Biochemist: What surface does the binder cover on this bacterial HTH hxlR-type domain-containing protein?

Structural biologist: A mostly helical face, with a hydrophobic stretch bordered by charged residues, plus the N-terminus. The structures are computed, and every effect I describe comes from a model's assessment of the interface, not from measurement.

Biochemist: The target sequence is: MIIRDLLEKTQRFGELKKSLAPISQKVLTQNLRELEKDGLIIRKVYPEVPLRVDYRLSELGETLAPVLATMHEWGEYYKIERKLKTNDLHV

The 76-residue starting binder is: SEEDEERSLILAEEYLQRLIRKMKKRGLHLSEKIRQLLSPPIMKELKKVMAQIGSAKSEEEIDKILEKFVEELARQ

Predicted structure:
């Protein structure tokens, strides 16, 4: 996931593409554009050869990361809780 | 399964982005409202939203759930 990858460090486009494989370059570009438009990431271009483009979380994106982590953790807990309730129903 | 768990992670991120877009559309102060999501009573509501989405049977139902949550958040 893009946000979780950026929580670890600033990432290059190629690093994100490898981490999120088999994601296409088109889909990754679209997702990054939307996150940038929403103000959740910052895109920085370095005039190097080859061209270097870095992505990092914005201040707002960093604030959002703990919320996303909680939603993810709760989703896993809810699945376990649901399984336990299903077993109890057969008693 | 690991595949179902990874799919759930991807969907959680997608639903959060949809919440952010709805907040922006309403003109809400994003940094303030996002920080409010970490408060215990609002986090409890967010947990209910996640459970409702997991049981939803259509994208229209999911959108309705998200819209209602954002509307309630706007009143805080």
């Amino acid at each position: 996931m893009i946000i979780r990858d950026l929580l670890e460090k600033t990432q290059r486009f190629g690093e994100l593409k490898k981490s999120l494989a088999p994601i296409s370059q088109k889909v990754l570009t679209q997702n990054l554009r939307e996150l940038e438009k929403d103000g959740l990431i910052i895109r920085k271009v370095y005039p190097e050869v080859p061209l270097r483009v870095d992505y990092r979380l914005s201040e707002l994106g960093e604030t959002l990361a703990p919320v996303l982590a909680t939603m993810h953790e709760w989703g896993e807990y809810y699945k376990i809780e649901r399984k336990l309730k299903t077993n109890d129903l057969h008693v | 399964s690991e595949e179902d768990e990874e799919r759930s992670l991807i969907l959680a991120e997608e639903y959060l982005q949809r919440l952010i877009r709805k907040m922006k559309k309403r003109g809400l102060h994003l940094s303030e409202k996002i920080r409010q999501l970490l408060s215990p009573p609002i986090m409890k509501e967010l947990k209910k939203v996640m459970a409702q989405i997991g049981s939803a049977k259509s994208e229209e139902e999911i959108d309705k759930i998200l819209e209602k949550f954002v509307e309630e958040l706007a009143r805080q």

The first step changes L to F at position 16, R to E at position 21 and K to F at position 47. How does it fare?

Structural biologist: It ranks far worse, with no reliable binding mode. The binder's L16, in helix 1, nestles against target L64, L68 and M71, where a ring may not fit. Binder K47, in helix 3, lies on target W74, and R21 grazes target E34, which a glutamate could repel. Any of the three might be responsible.

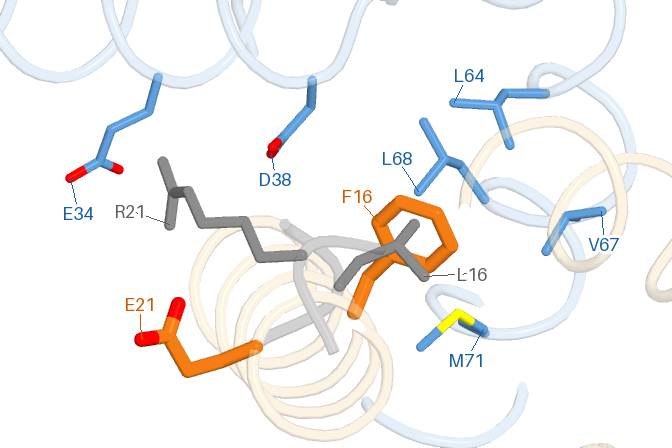
L to F at position 16 and R to E at position 21 near target E34, D38, L64, L68 and M71, with old side chains gray, new ones orange and target residues blue. Here and below, any dashes link polar atoms that lie close in one sampled model; the description keeps to bonds found in a majority of the models.

Biochemist: What about L to F at position 9 with L to N at position 16?

Structural biologist: That is a far poorer predicted binder, and the model cannot place it confidently. Binder L9 rests on target M1 and H72, and phenylalanine adds bulk there. Asparagine at 16 would put a polar amide into a greasy patch, which is probably costly.

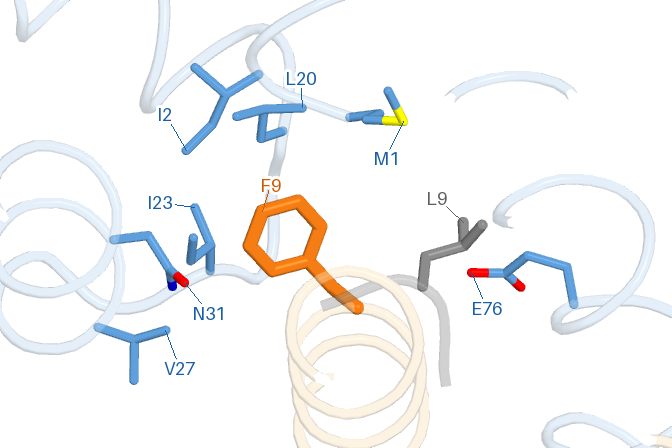
L to F at position 9, with target residues including M1, I2 and E76.

Biochemist: And L to A at position 9 with S to R at position 55?

Structural biologist: This ranks better and becomes the baseline. Binder A9 keeps target H72 and trades M1 for R4, while R55 in helix 3, like the serine, has no lasting contact. Binder S8 now meets target E76, and binder L19 meets target M71. The smaller side chain may let helix 1 settle differently.

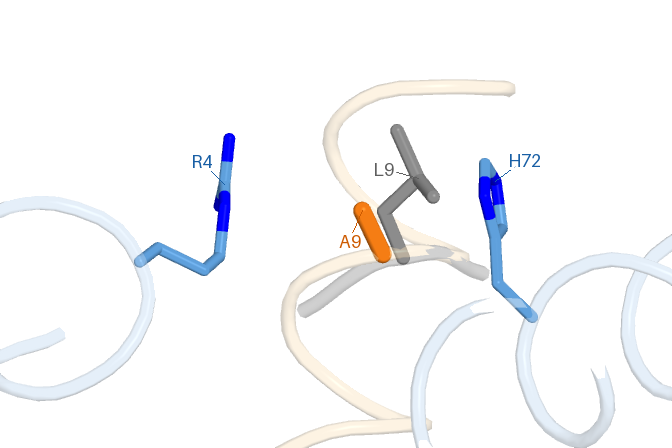
L to A at position 9, with target R4 and H72.

Biochemist: Next come E to R at position 14, L to A at position 19 and K to F at position 57.

Structural biologist: They underperform badly in silico, leaving the docking uncertain. Binder E14 and the loop residue K57 have no regular partner on the target, but L19 covers target M71. Trimming it may uncover that hydrophobic surface.

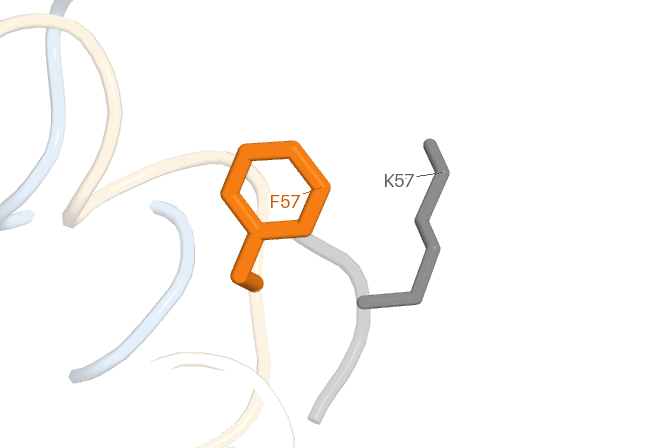
K to F at position 57, with no target residue near enough to draw.

Biochemist: How about A to V at position 9, M to N at position 50 and K to Y at position 57?

Structural biologist: The set is predicted to be very harmful, and no dependable complex emerges. Binder M50, in helix 3, lies against target M71 and W74, which a short polar asparagine would probably cover poorly. Valine also adds bulk where binder A9 meets target R4 and H72.

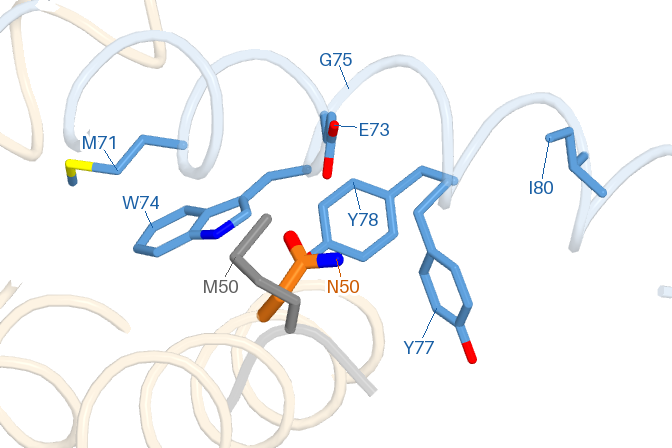
M to N at position 50, with target residues including M71, W74 and G75.

Biochemist: What does E to Y at both positions 6 and 13 do?

Structural biologist: It ranks worse. Binder E6 forms a salt bridge with target R4, which tyrosine only brushes. Binder Y13 still sits on target M1 and I3 but loses the glutamate's hydrogen bond to the I3 backbone. Binder R7 gains target L84, which apparently does not make up for those polar links.

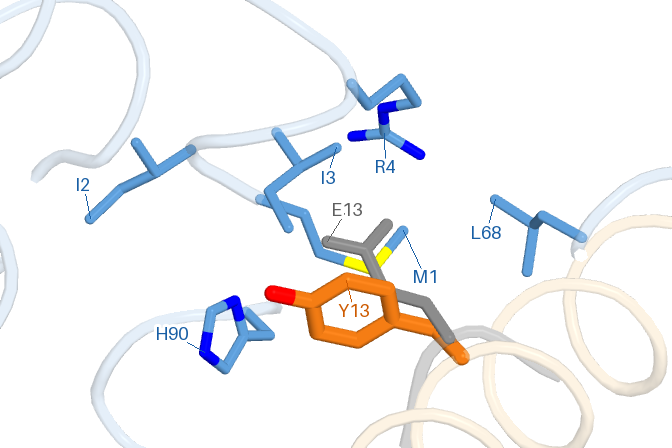
E to Y at position 13, with target residues including M1, I3 and R4.

Biochemist: Now L to E at position 11 and Y to N at position 15.

Structural biologist: The pair outperforms the baseline in silico and replaces it. In helix 1, binder L11 leaves target E81 and L84, and the new glutamate forms a salt bridge with target K79. Binder Y15 gives up target I80, with asparagine just skimming M71. Charge pairing may suit this edge better than bulk, though neither mutation appears alone.

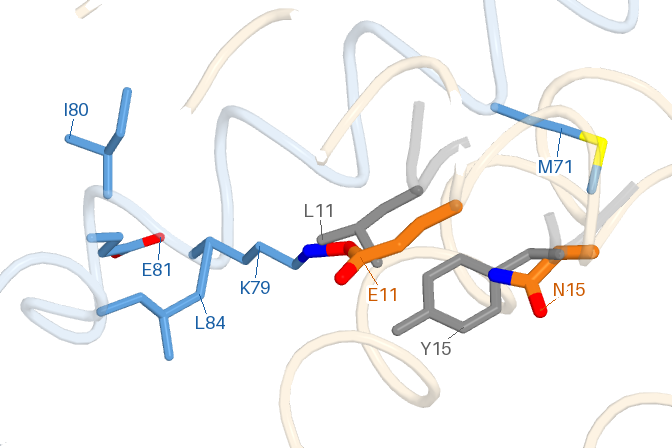
L to E at position 11 and Y to N at position 15, with target M71, K79, I80, E81 and L84.

Biochemist: Then E to A at position 45, A to V at position 51 and I to V at position 53?

Structural biologist: That gives a better predicted binder, and all three carry forward. Within helix 3, only position 51 meets the target: alanine hardly reaches Y78, whereas valine sits against the target's W74 and Y77, plausibly covering more aromatic surface. Binder S8 also gains a hydrogen bond to target H72, and E13 one to the target's R4 backbone.

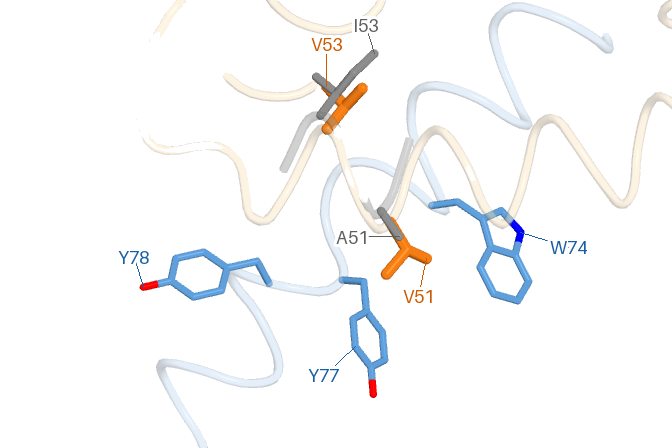
A to V at position 51 and I to V at position 53, with target W74, Y77 and Y78.

Biochemist: What of E to I at position 6, A to V at position 9 and K to R at position 24?

Structural biologist: It ranks much worse. Binder I6 loses the salt bridge to target R4, V9 moves from R4 to target M1 and H72, and E13 loses its bond to the R4 backbone. Binder K24 pairs with target E34 and D38, but arginine keeps only D38. Loosening the hold on R4 is a plausible cause.

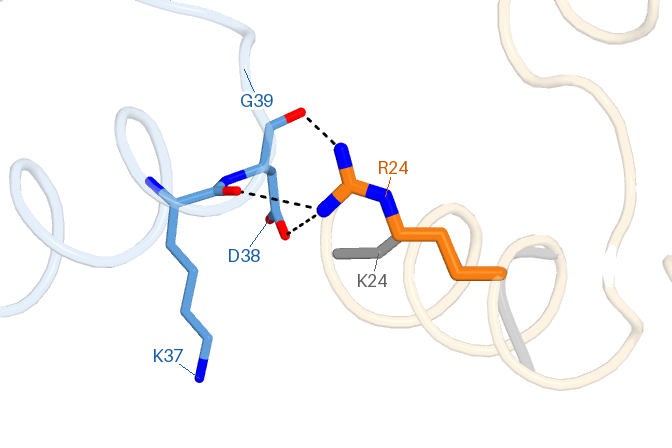
K to R at position 24, with target K37, D38 and G39.

Biochemist: Take I to M at position 20, L to K at position 37 and K to R at position 47.

Structural biologist: These are predicted to be very harmful, with no trustworthy placement. Binder I20 touches target L64, and K47 lies along target T70 and W74. My main suspect is helix 2, where replacing binder L37 would set a charge against the target's hydrophobic V67.

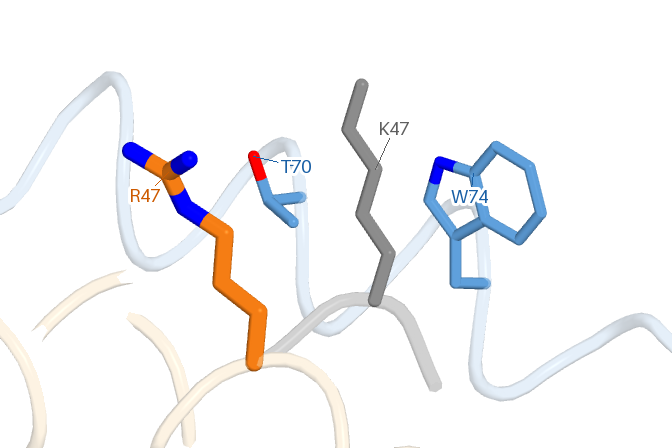
K to R at position 47, with target T70 and W74.

Biochemist: And E to Q at position 6, E to F at position 13 and K to I at position 47?

Structural biologist: The variant underperforms severely in silico and finds no convincing pose. Glutamine removes the charge facing target R4, and phenylalanine cannot accept the hydrogen bonds binder E13 takes from the target's I3 and R4 backbone. Isoleucine also shortens the reach toward target T70 and W74.

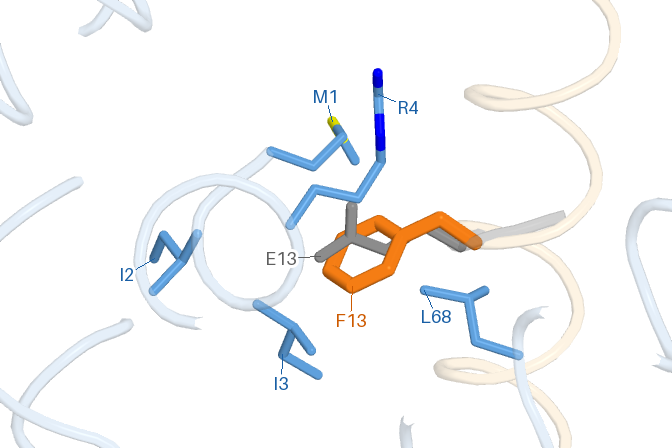
E to F at position 13, with target M1, I2, I3, R4 and L68.

Biochemist: What happens with L to Q at position 38 and E to A at position 72?

Structural biologist: It is a much poorer predicted binder, with an unresolved docking. Binder L38, in helix 2, leans on target T63 and P66, so a nonpolar side chain may be needed there. Binder E72, in helix 4, has no persistent target contact, though it could matter to the fold.

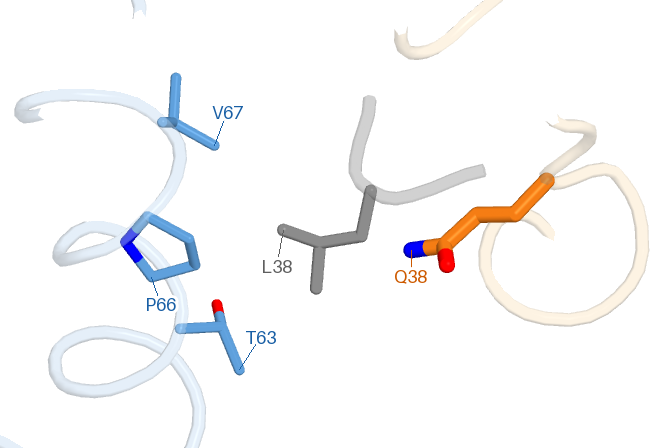
L to Q at position 38, with target T63, P66 and V67.

Biochemist: How about L to N at position 30 and S to T at position 31?

Structural biologist: That ranks far worse. In helix 2, binder L30 rests against target D38, a contact asparagine loses, and position 31 slips from target L60 to E59. The binder shifts, and its distant E6 salt bridge to target R4 breaks. These residues may help set its overall orientation.

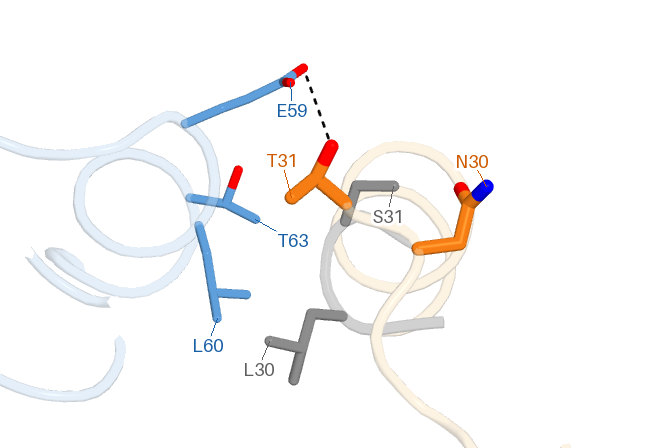
S to T at position 31 and L to N at position 30, with target E59, L60 and T63.

Biochemist: Next, E to D at position 5, R to I at position 35 and R to F at position 55.

Structural biologist: Together they are predicted to do great harm, and the model settles on no clear complex. Binder E5 hydrogen-bonds to target H72, which the shorter aspartate might miss. Binder R35 only grazes target E59 and T63, while R55 by now lies on target Y78. The contacts single out no culprit.

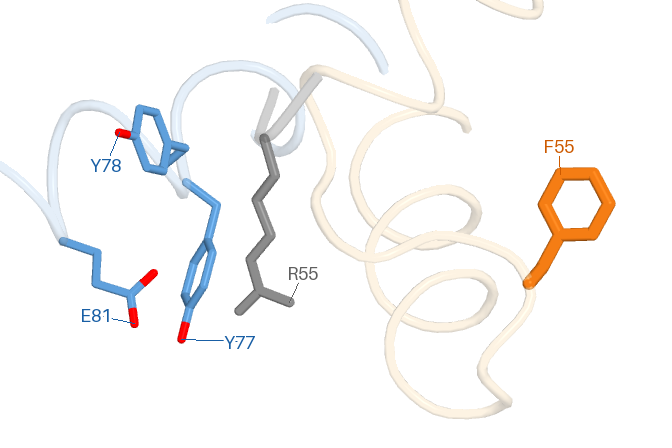
R to F at position 55, with target Y77, Y78 and E81.

Biochemist: And S to A at position 31 with G to N at position 54?

Structural biologist: They underperform heavily in silico, without a credible pose. Binder S31 touches target L60, and alanine removes its hydroxyl. Binder G54, in helix 3, passes close to target G75 and Y78, where there may be little room for a side chain.

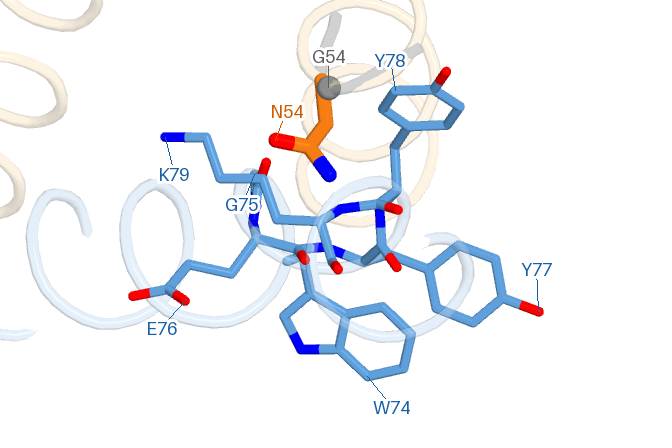
G to N at position 54, with target residues including W74, G75 and Y78.

Biochemist: What about Q to M at position 17, V to A at position 49 and E to D at position 67?

Structural biologist: This ranks better and is the new baseline. Binder Q17 has by now lost its initial contact with target L35, and methionine restores it with a flexible, nonpolar chain. Binder positions 49 and 67 stay clear of the target before and after, so M17 is the likeliest contributor, though it is not isolated.

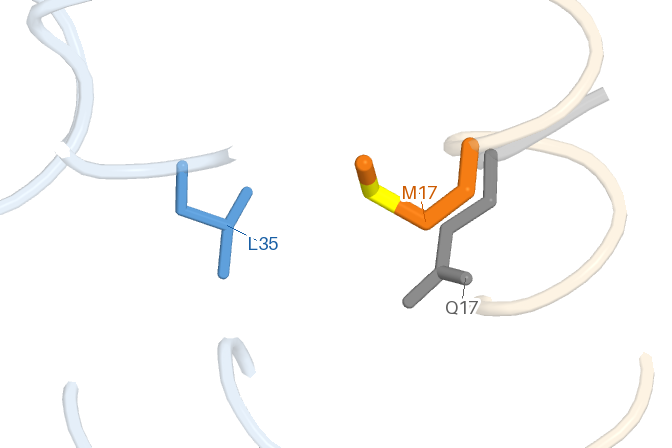
Q to M at position 17, with target L35.

Biochemist: Then S to A at position 8 and K to R at position 47?

Structural biologist: The pair is predicted to be harmless, ranking about level, so the baseline stays. Binder A8 keeps target E76 but loses the hydrogen bond to H72, and binder R47 keeps target W74 but not T70. Those lost contacts seem dispensable, and arginine alone probably does not explain the earlier drop involving it.

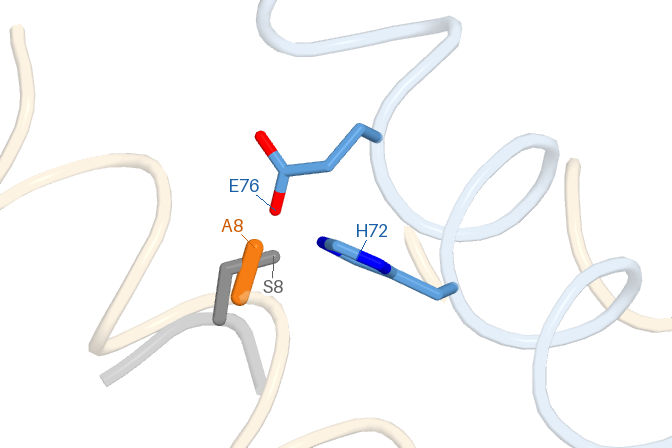
S to A at position 8, with target H72 and E76.

Biochemist: Now E to I at position 6, N to V at position 15 and M to I at position 17.

Structural biologist: That makes a far poorer predicted binder. Binder I17 still meets target L35, and V15 loses only a faint touch on target M71. But I6 again gives up the salt bridge to target R4, the binder moves, and its E13 loses the R4 backbone bond, again suggesting that this anchor matters.

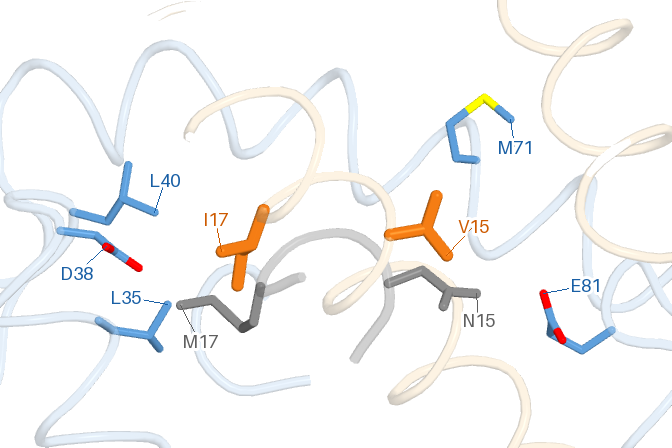
M to I at position 17 and N to V at position 15, with target residues including L35 and M71.

Biochemist: And A to S at position 9 with E to K at position 13?

Structural biologist: It ranks far worse, with no reliable placement. Binder E13 accepts hydrogen bonds from the backbone of target I2, I3 and R4. Lysine cannot, and it brings positive charge near R4. That seems more disruptive than adding a hydroxyl where binder A9 touches R4.

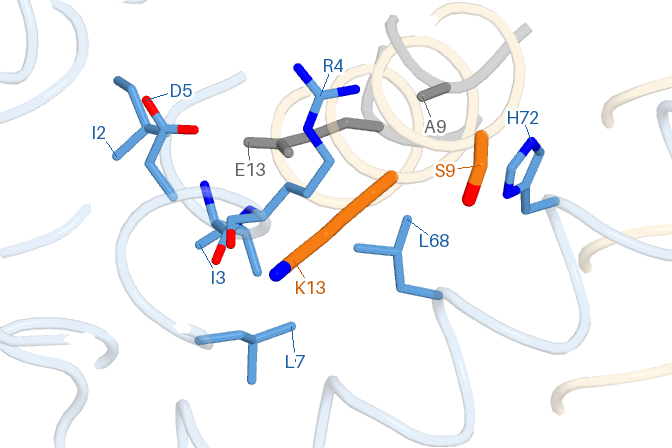
E to K at position 13 and A to S at position 9, with target residues including I2, I3 and R4.

Biochemist: Which design comes out best overall?

Structural biologist: The baseline from the step that brings in M17. It ranks far better than the start and has a confidently predicted interface.

Its sequence is: SEEDEERSAIEAEENLMRLIRKMKKRGLHLSEKIRQLLSPPIMKALKKAMVQVGRAKSEEEIDKILDKFVEELARQ

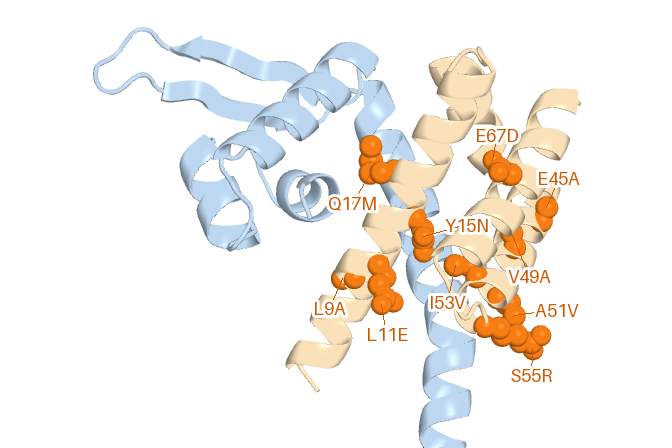
The final complex, with the target pale blue, the binder pale orange and side chains that differ from the start as orange spheres.

Biochemist: So what does this target want from a binder?

Structural biologist: The predictions favor a hydrophobic center with polar anchors around it, though the grouped mutations make each assignment an inference. Binder L16, L19, I20, I34, L37, L46 and M50 cover target L60, L64, V67, L68 and M71. Binder M17 reaches target L35, L38 meets P66, and V51 and a long basic residue at 47 lie against W74.

At the target's N-terminus, the predictions favor glutamates at binder positions 6 and 13, for the R4 side chain and the exposed backbone, with a small alanine at 9. At the edges, binder E11 pairs with target K79, and binder K24 with target E34 and D38.

They disfavor polar or charged replacements in the hydrophobic center, loss of either N-terminal anchoring glutamate, and probably extra bulk at binder positions 9, 16 and 54.